Burying oily side chains right beside charged ones is the chemical problem posed by this site on TusD, a component of the bacterial TusBCD sulfur relay complex. The target's Ala45, Leu65, Pro66 and Val69 form a hydrophobic patch, while its neighboring Glu70 and Glu72 need water or polar partners. Beyond them, a loop through Pro74, Thr75 and Gly76 offers backbone for hydrogen bonding.

Target sequence: MARFIFILGRDDNEAATRCFQFAKVAHDKNHQVDLFLVDGGVNWADSGRDLSVRTQTGDCPNDYLPYLVEKEVPTGV

Starting nanobody sequence: QLQLVESGGGLVQAGGSMRLSCAASRNIGDYLLGWHRQAPGKQRELVAKIALAVAHYADSVKGRFTISRDNTKNTVYLQMNSLKVEDTAVYYCAALHHLTQERYWGQGTQVTVSS

Residues are numbered sequentially along each chain, not by an antibody scheme. All structures and outcomes here were predicted by computer and judged at the interface, with nothing measured.

The nanobody engaged the site with its three binding loops. CDR2 covered the hydrophobic patch and reached both glutamates, CDR3 lay along the target loop, and Leu32 of CDR1 touched the target's Glu72. Each variant was made from the running best, initially this starting design, and compared with it.

## Variant 1: positions 49 and 101

Mutating Lys49 to Tyr in CDR2 and Gln101 to Trp in CDR3 gave a far poorer predicted binder. Lys49 had formed a salt bridge with the target's Glu72 and a hydrogen bond to its Glu70 backbone, while Gln101 had rested on target Pro74. The variant had no reliable pose. Losing the positive charge is a plausible cause, though the bulky tryptophan could also be responsible.

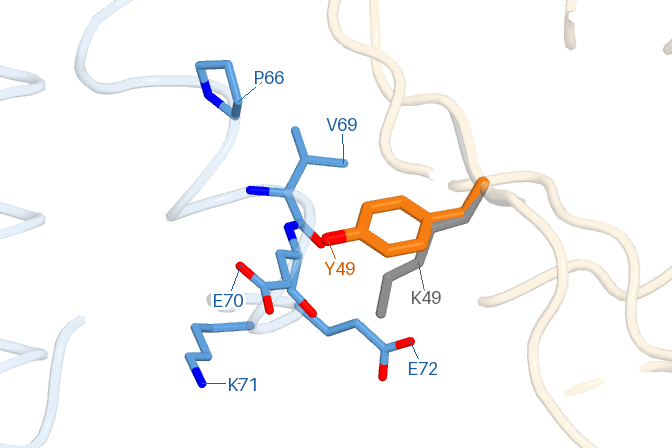
Lys49 to Tyr, laid onto the earlier design's pose, with the old side chain gray, the new one orange, and target residues including Glu70 and Glu72 blue. In every panel, a dashed line is a polar contact in that particular model; the description keeps to bonds found in a majority of the models.

## Variant 2: position 52

Leu52 to Phe, in CDR2, scored far above the start and became the running best. Leucine had touched the target's Ala45 and Leu65; phenylalanine kept both and also reached Val69 and Thr75. Next door, the binder's Ala53 gained contacts with target Arg49 and Leu51. The larger, flat ring probably filled the hydrophobic patch more completely.

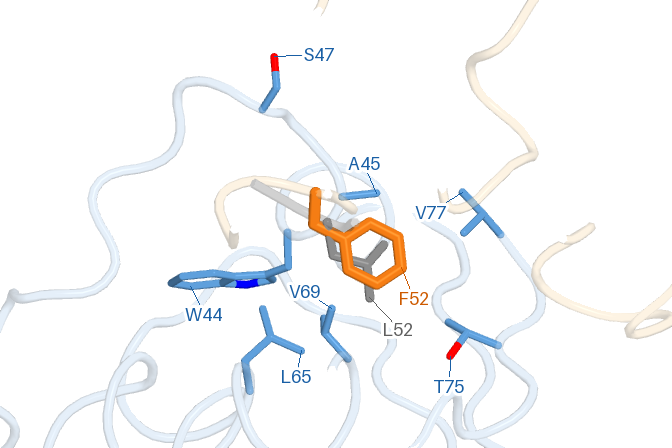
Leu52 to Phe among target Ala45, Leu65, Val69 and Thr75.

## Variant 3: positions 51 and 52

With Ala51 to Val and Phe52 to Tyr, the design scored far below the running best. Both original CDR2 residues had touched the target's Val69, and the variant could not be placed with confidence. Valine adds a branch and tyrosine a hydroxyl that is costly to bury, so either might have upset a close fit.

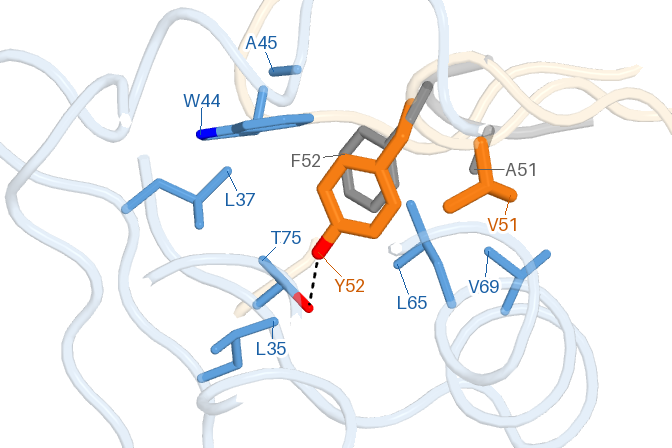
Phe52 to Tyr and Ala51 to Val near target Ala45, Leu65 and Val69.

## Variant 4: positions 52 and 99

Pairing Phe52 to Pro with Leu99 to Thr made a much poorer predicted binder. In CDR3, Leu99 had lain against the target's Phe36, Thr75 and Gly76. No dependable pose emerged. Proline removes the aromatic ring and constrains the backbone, making it a likely suspect, but its effect was not isolated.

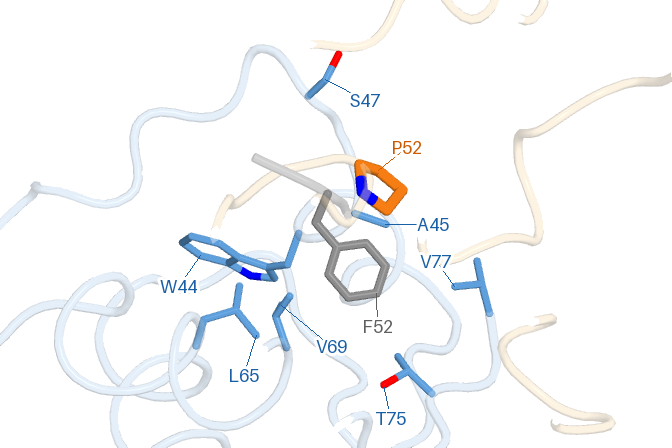
Phe52 to Pro beside target Ala45, Leu65, Val69 and Thr75.

## Variant 5: positions 52 and 99

Phe52 to Leu together with Leu99 to Arg scored far below the running best. The model was too uncertain to read contacts from. Returning to leucine undid the mutation in variant 2, which could explain the drop without implicating the arginine.

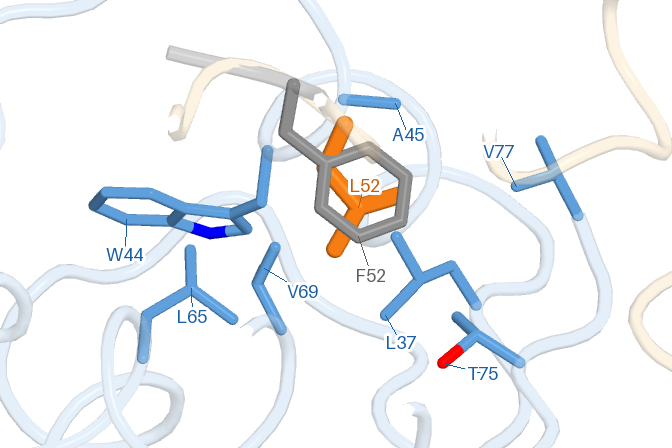
Phe52 to Leu with target Ala45, Leu65, Val69 and Thr75.

## Variant 6: position 51

Ala51 to Gly alone produced a far poorer predicted binder. Alanine's methyl group had sat against the target's Val69, which glycine only grazed. The binder's Phe52 lost target Leu65 and Val69 while picking up Val77, and its Ala53 lost target Arg49. New contacts from the binder's Leu32 and Lys49 to target Glu72 did not compensate. A more flexible loop may have let the ring slip out of place.

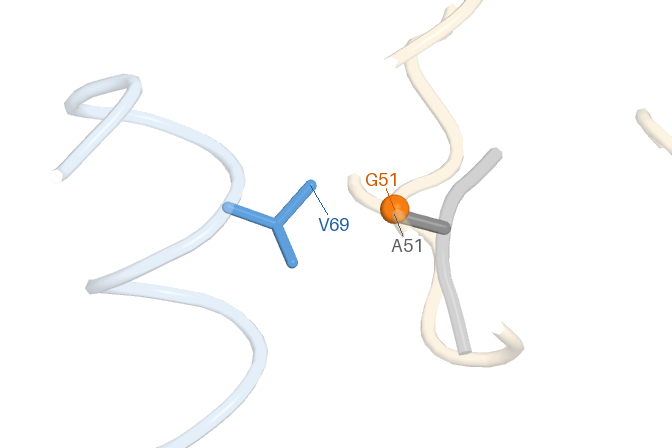
Ala51 to Gly next to target Val69.

## Variant 7: position 99

On its own, Leu99 to Arg scored about level with the running best and was not kept. Arginine gave up packing against the target's Phe36 and Thr75, stayed on Gly76, and made a backbone-to-backbone hydrogen bond with Thr75. That apparently even trade points to the loss of Phe52 as the problem in variant 5.

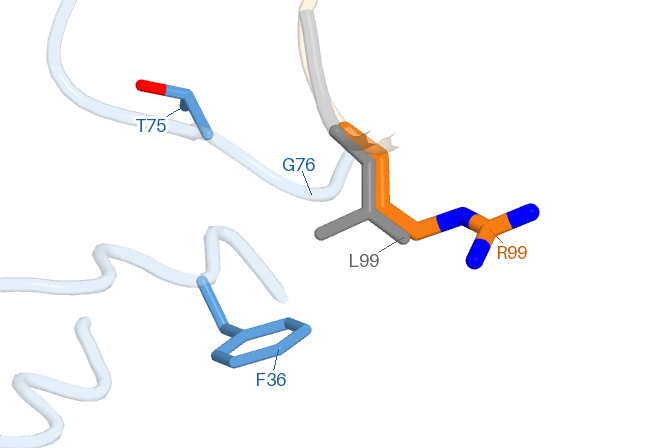
Leu99 to Arg alongside target Phe36, Thr75 and Gly76.

## Variant 8: position 99

Leu99 to Tyr left predicted binding essentially unchanged, so leucine stayed. Tyrosine preserved the contacts with the target's Phe36, Thr75 and Gly76 and added a backbone hydrogen bond to Thr75. With aliphatic, charged and aromatic residues faring alike, this position seemed to care little about side-chain chemistry.

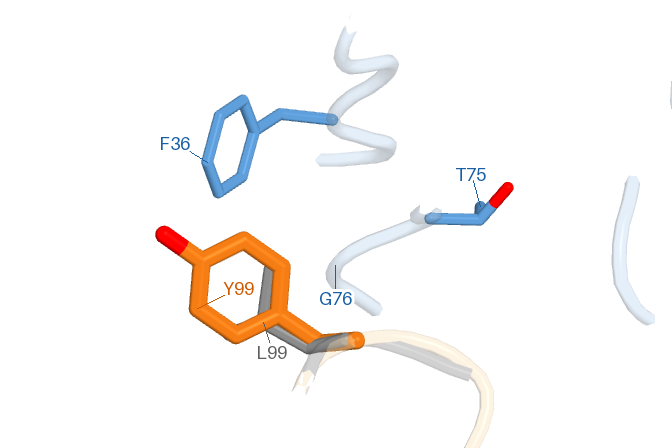
Leu99 to Tyr beside target Phe36, Thr75 and Gly76.

## Variant 9: positions 51 and 99

The combination of Ala51 to Trp and Leu99 to Arg scored far below the running best. It yielded no trustworthy pose. Since the arginine alone had been neutral, tryptophan was the likely cause, perhaps because it could not fit where a methyl group had met the target's Val69.

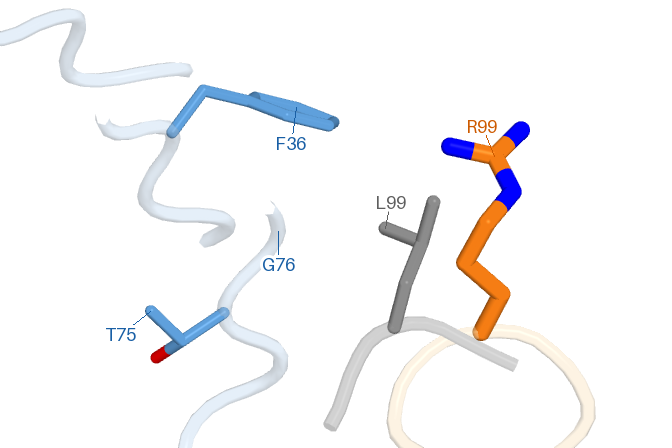
Leu99 to Arg near target Phe36, Thr75 and Gly76.

## Variant 10: positions 52 and 101

Changing Phe52 to Ile and Gln101 to Met gave a much poorer predicted binder. In the running best, Gln101 had hydrogen bonded to the target's Glu72 backbone and touched its Pro74. Methionine's side chain cannot donate that bond, and isoleucine lacks phenylalanine's broad face. Either could have mattered, and the pose was too uncertain to say more.

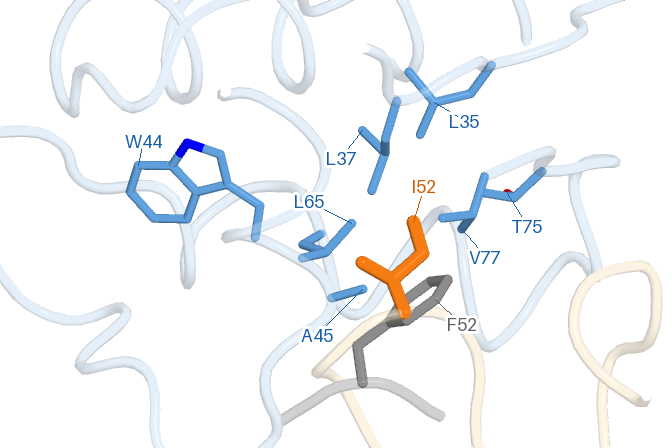
Phe52 to Ile among target Trp44, Ala45, Leu65 and Thr75.

## Variant 11: position 101

Gln101 to Arg, by itself, scored far below the running best. Arginine kept the hydrogen bond to the target's Glu72 backbone and the contact with Pro74, and both it and the binder's Leu32 gained packing against Glu72. Elsewhere, however, Phe52 lost target Leu65 and Leu99 lost target Thr75. Accommodating the longer side chain may have shifted the binder at the expense of those contacts.

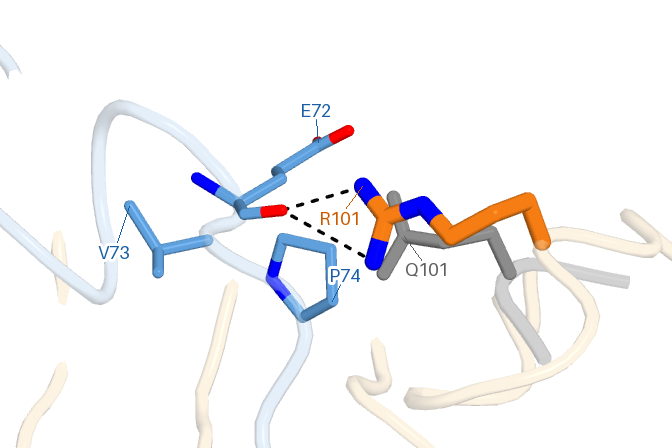
Gln101 to Arg with target Glu72, Val73 and Pro74.

## Variant 12: positions 56 and 99

His56 to Arg plus Leu99 to Asn scored on a par with the running best, and neither was carried forward. In CDR2, histidine had leaned on the target's Glu70; arginine formed a salt bridge with it and touched Pro66. Asn99 retained only target Gly76. Meanwhile, the binder's Lys49 stopped packing against Glu70 and its Gln101 lost the hydrogen bond to Glu72, so gains and losses may have canceled.

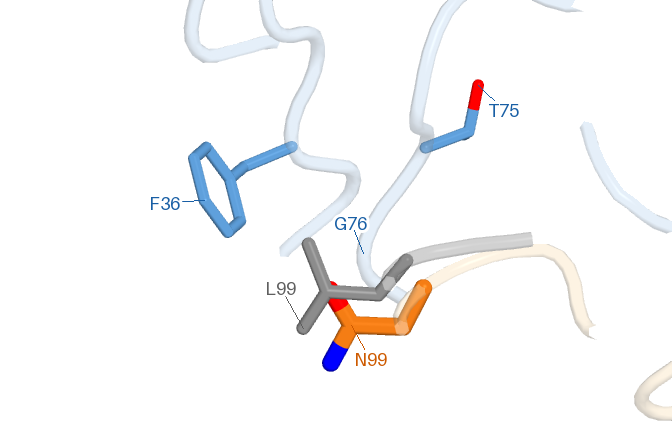
Leu99 to Asn next to target Phe36, Thr75 and Gly76.

## Variant 13: positions 56 and 101

His56 to Leu with Gln101 to Arg made a better predicted binder, and both mutations entered the running best. Leu56 kept histidine's contact with the target's Glu70 and added Val69, while Arg101 met target Glu72 and Pro74 just as in variant 11. Only Leu56 separated this design from that much poorer one, so it earned the credit in this setting, probably by extending coverage of the hydrophobic patch.

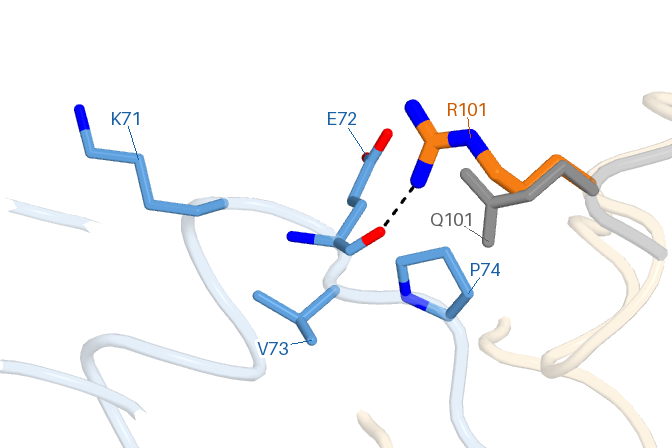
Gln101 to Arg beside target Lys71, Glu72, Val73 and Pro74.

## Variant 14: positions 98 and 101

Two CDR3 mutations, His98 to Leu and Arg101 to Leu, scored above the running best and were both kept. Leu98 lost histidine's packing against the target's Thr75 but held the backbone hydrogen bond to it. Leu101 let go of target Glu72 and stayed on Pro74, which the binder's Leu99 now touched too. Nonpolar neighbors may suit that proline ring, although neither mutation was tested alone.

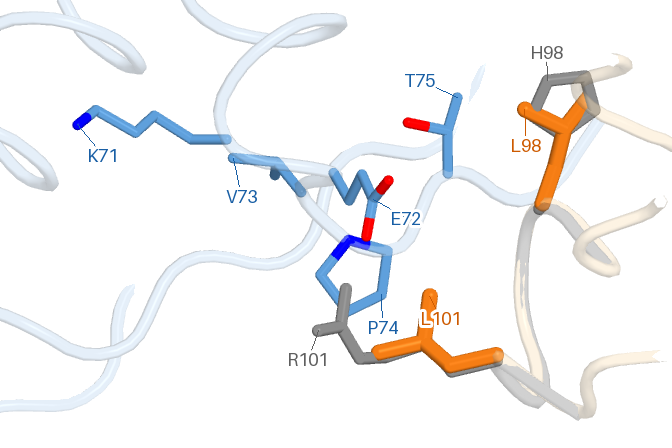
His98 to Leu and Arg101 to Leu along target Glu72, Pro74 and Thr75.

## Variant 15: positions 96 and 98

Leu96 to Phe and Leu98 to Ile, both in CDR3, resulted in a far poorer predicted binder. Leu96 had rested against the target's Glu72, whereas phenylalanine found no consistent partner. Ile98 maintained the backbone bond to target Thr75. The lost contact may have mattered, or isoleucine's branch near the backbone may have strained the loop.

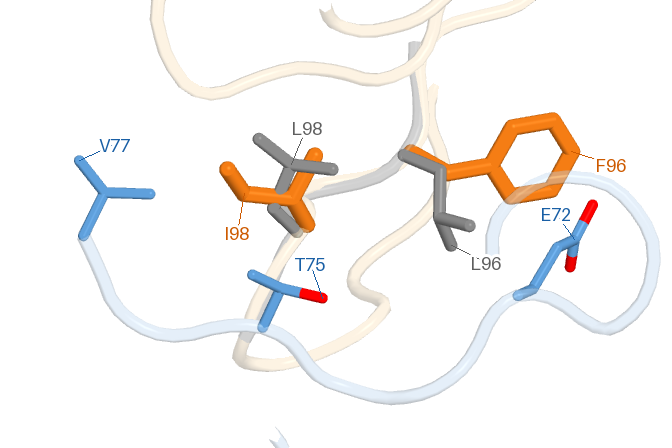
Leu98 to Ile and Leu96 to Phe near target Glu72, Thr75 and Val77.

## Variant 16: positions 52 and 54

The variant carrying Phe52 to Gly and Val54 to Ala scored far below the running best. Val54 had covered the target's Leu65, Pro66 and Val69, overlapping the surface that Phe52 used. With both CDR2 side chains cut back, no convincing pose remained, presumably because too little was left to cover the patch.

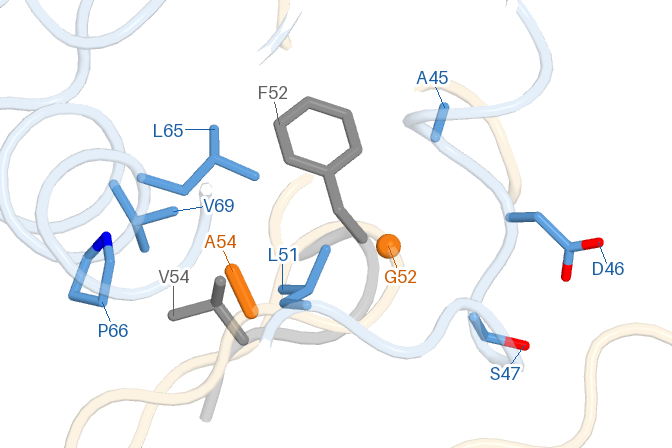
Phe52 to Gly and Val54 to Ala with target Ala45, Leu65, Pro66 and Val69.

## Variant 17: positions 53 and 56

Mutating Ala53 to Asn and Leu56 to Trp gave a much poorer predicted binder. Ala53 had touched the target's Ser47, Arg49 and Leu51. Asparagine instead lay against Ser47 and Gly48 and hydrogen bonded to the Arg49 backbone. Trp56 kept target Glu70 but lost Val69. Each position thus gave up a hydrophobic partner, which the new hydrogen bond apparently could not offset.

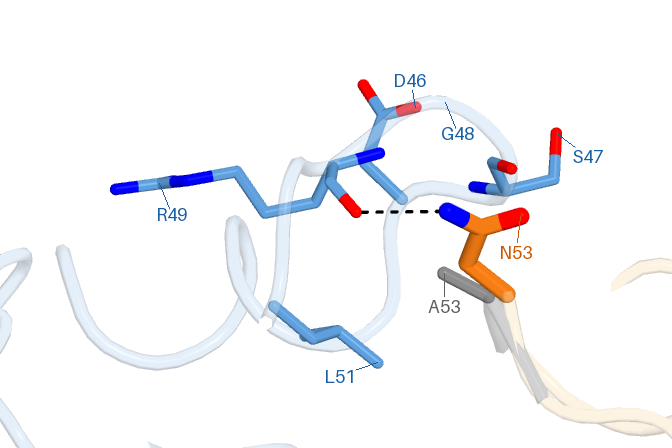
Ala53 to Asn beside target Ser47, Gly48, Arg49 and Leu51.

## Variant 18: positions 49 and 53

With Lys49 to Arg and Ala53 to Arg, the binder scored far below the running best. Its new Arg49 kept the salt bridge to target Glu72 but lost both the hydrogen bond and the packing with Glu70. Arg53 retained alanine's partners and added target Gly48, while placing a positive residue beside the target's own Arg49. The binder's Phe52 and Leu101 also lost target Thr75 and Pro74, respectively. Charge repulsion and the lost contacts are both plausible causes.

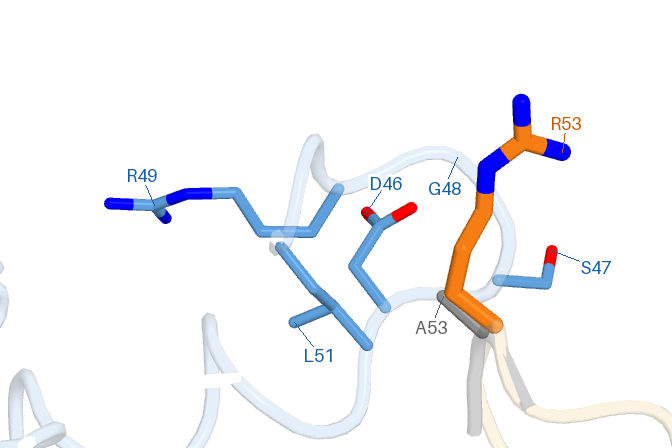
Ala53 to Arg among target Ser47, Gly48, Arg49 and Leu51.

## Variant 19: positions 51 and 98

Ala51 to Phe combined with Leu98 to Pro scored below the running best. Phe51 kept the target's Val69 and reached Thr75, while the binder's Phe52 left Val69 and picked up target Leu37 and Val77. Pro98 preserved the backbone bond to Thr75, and Leu99 added another. The new ring may have nudged Phe52 aside, though proline's stiffness could also have contributed.

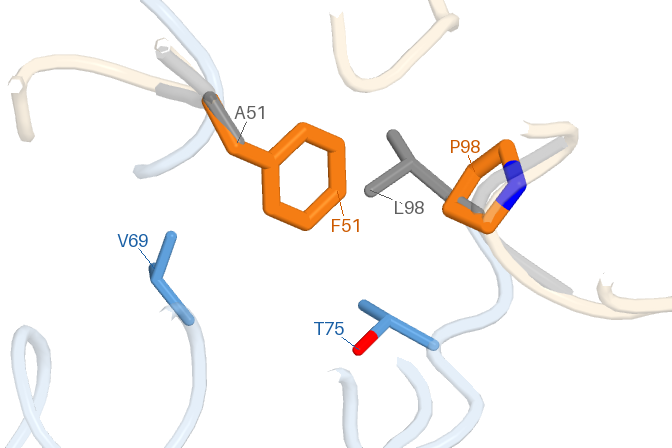
Leu98 to Pro and Ala51 to Phe next to target Val69 and Thr75.

## The final design

Variant 14 was the best overall and a far better predicted binder than the start. It carried Leu52 to Phe, His56 to Leu, His98 to Leu and, by way of arginine, Gln101 to Leu. Its interface was modeled with confidence.

Final nanobody sequence: QLQLVESGGGLVQAGGSMRLSCAASRNIGDYLLGWHRQAPGKQRELVAKIAFAVALYADSVKGRFTISRDNTKNTVYLQMNSLKVEDTAVYYCAALHLLTLERYWGQGTQVTVSS

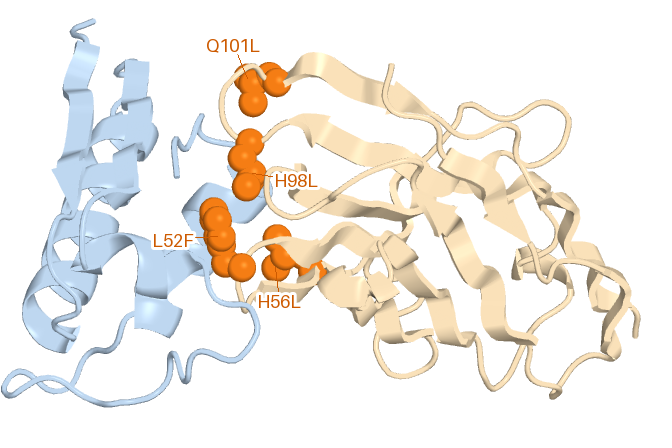
The whole final complex, with the target pale blue, the binder pale orange, and side chains that differ from the start as orange spheres.

## What this target wants

The predictions favor a closely fitted hydrophobic CDR2 over the target's Ala45, Leu65 and Val69. At its center are Phe52 and a small Ala51, with Val54 alongside and Leu56 extending the coverage. Every variant that replaced Phe52 or Ala51 scored lower, although most carried a second mutation. Alanine also remained the choice at 53, where larger polar residues were tried only in pairs.

At the acidic edge, the favored design keeps Lys49 and Arg103 in salt bridges with the target's Glu72, with Leu96 resting against it. Arg103 was never varied, so its importance is inferred from that contact alone. Along the target's Pro74 and Thr75, the predictions favor leucines at binder positions 98 and 101 as a pair, with 98 bonding through its backbone, while 99 accepts quite different side chains.

The models argue against glycine or bulky residues at 51, against stripping hydrophobic surface from CDR2, and against mutations that draw Phe52 away from the target's Leu65 or Val69. An extra hydrogen bond or salt bridge was no guarantee of better predicted binding, so each is best weighed against what happens to that hydrophobic center.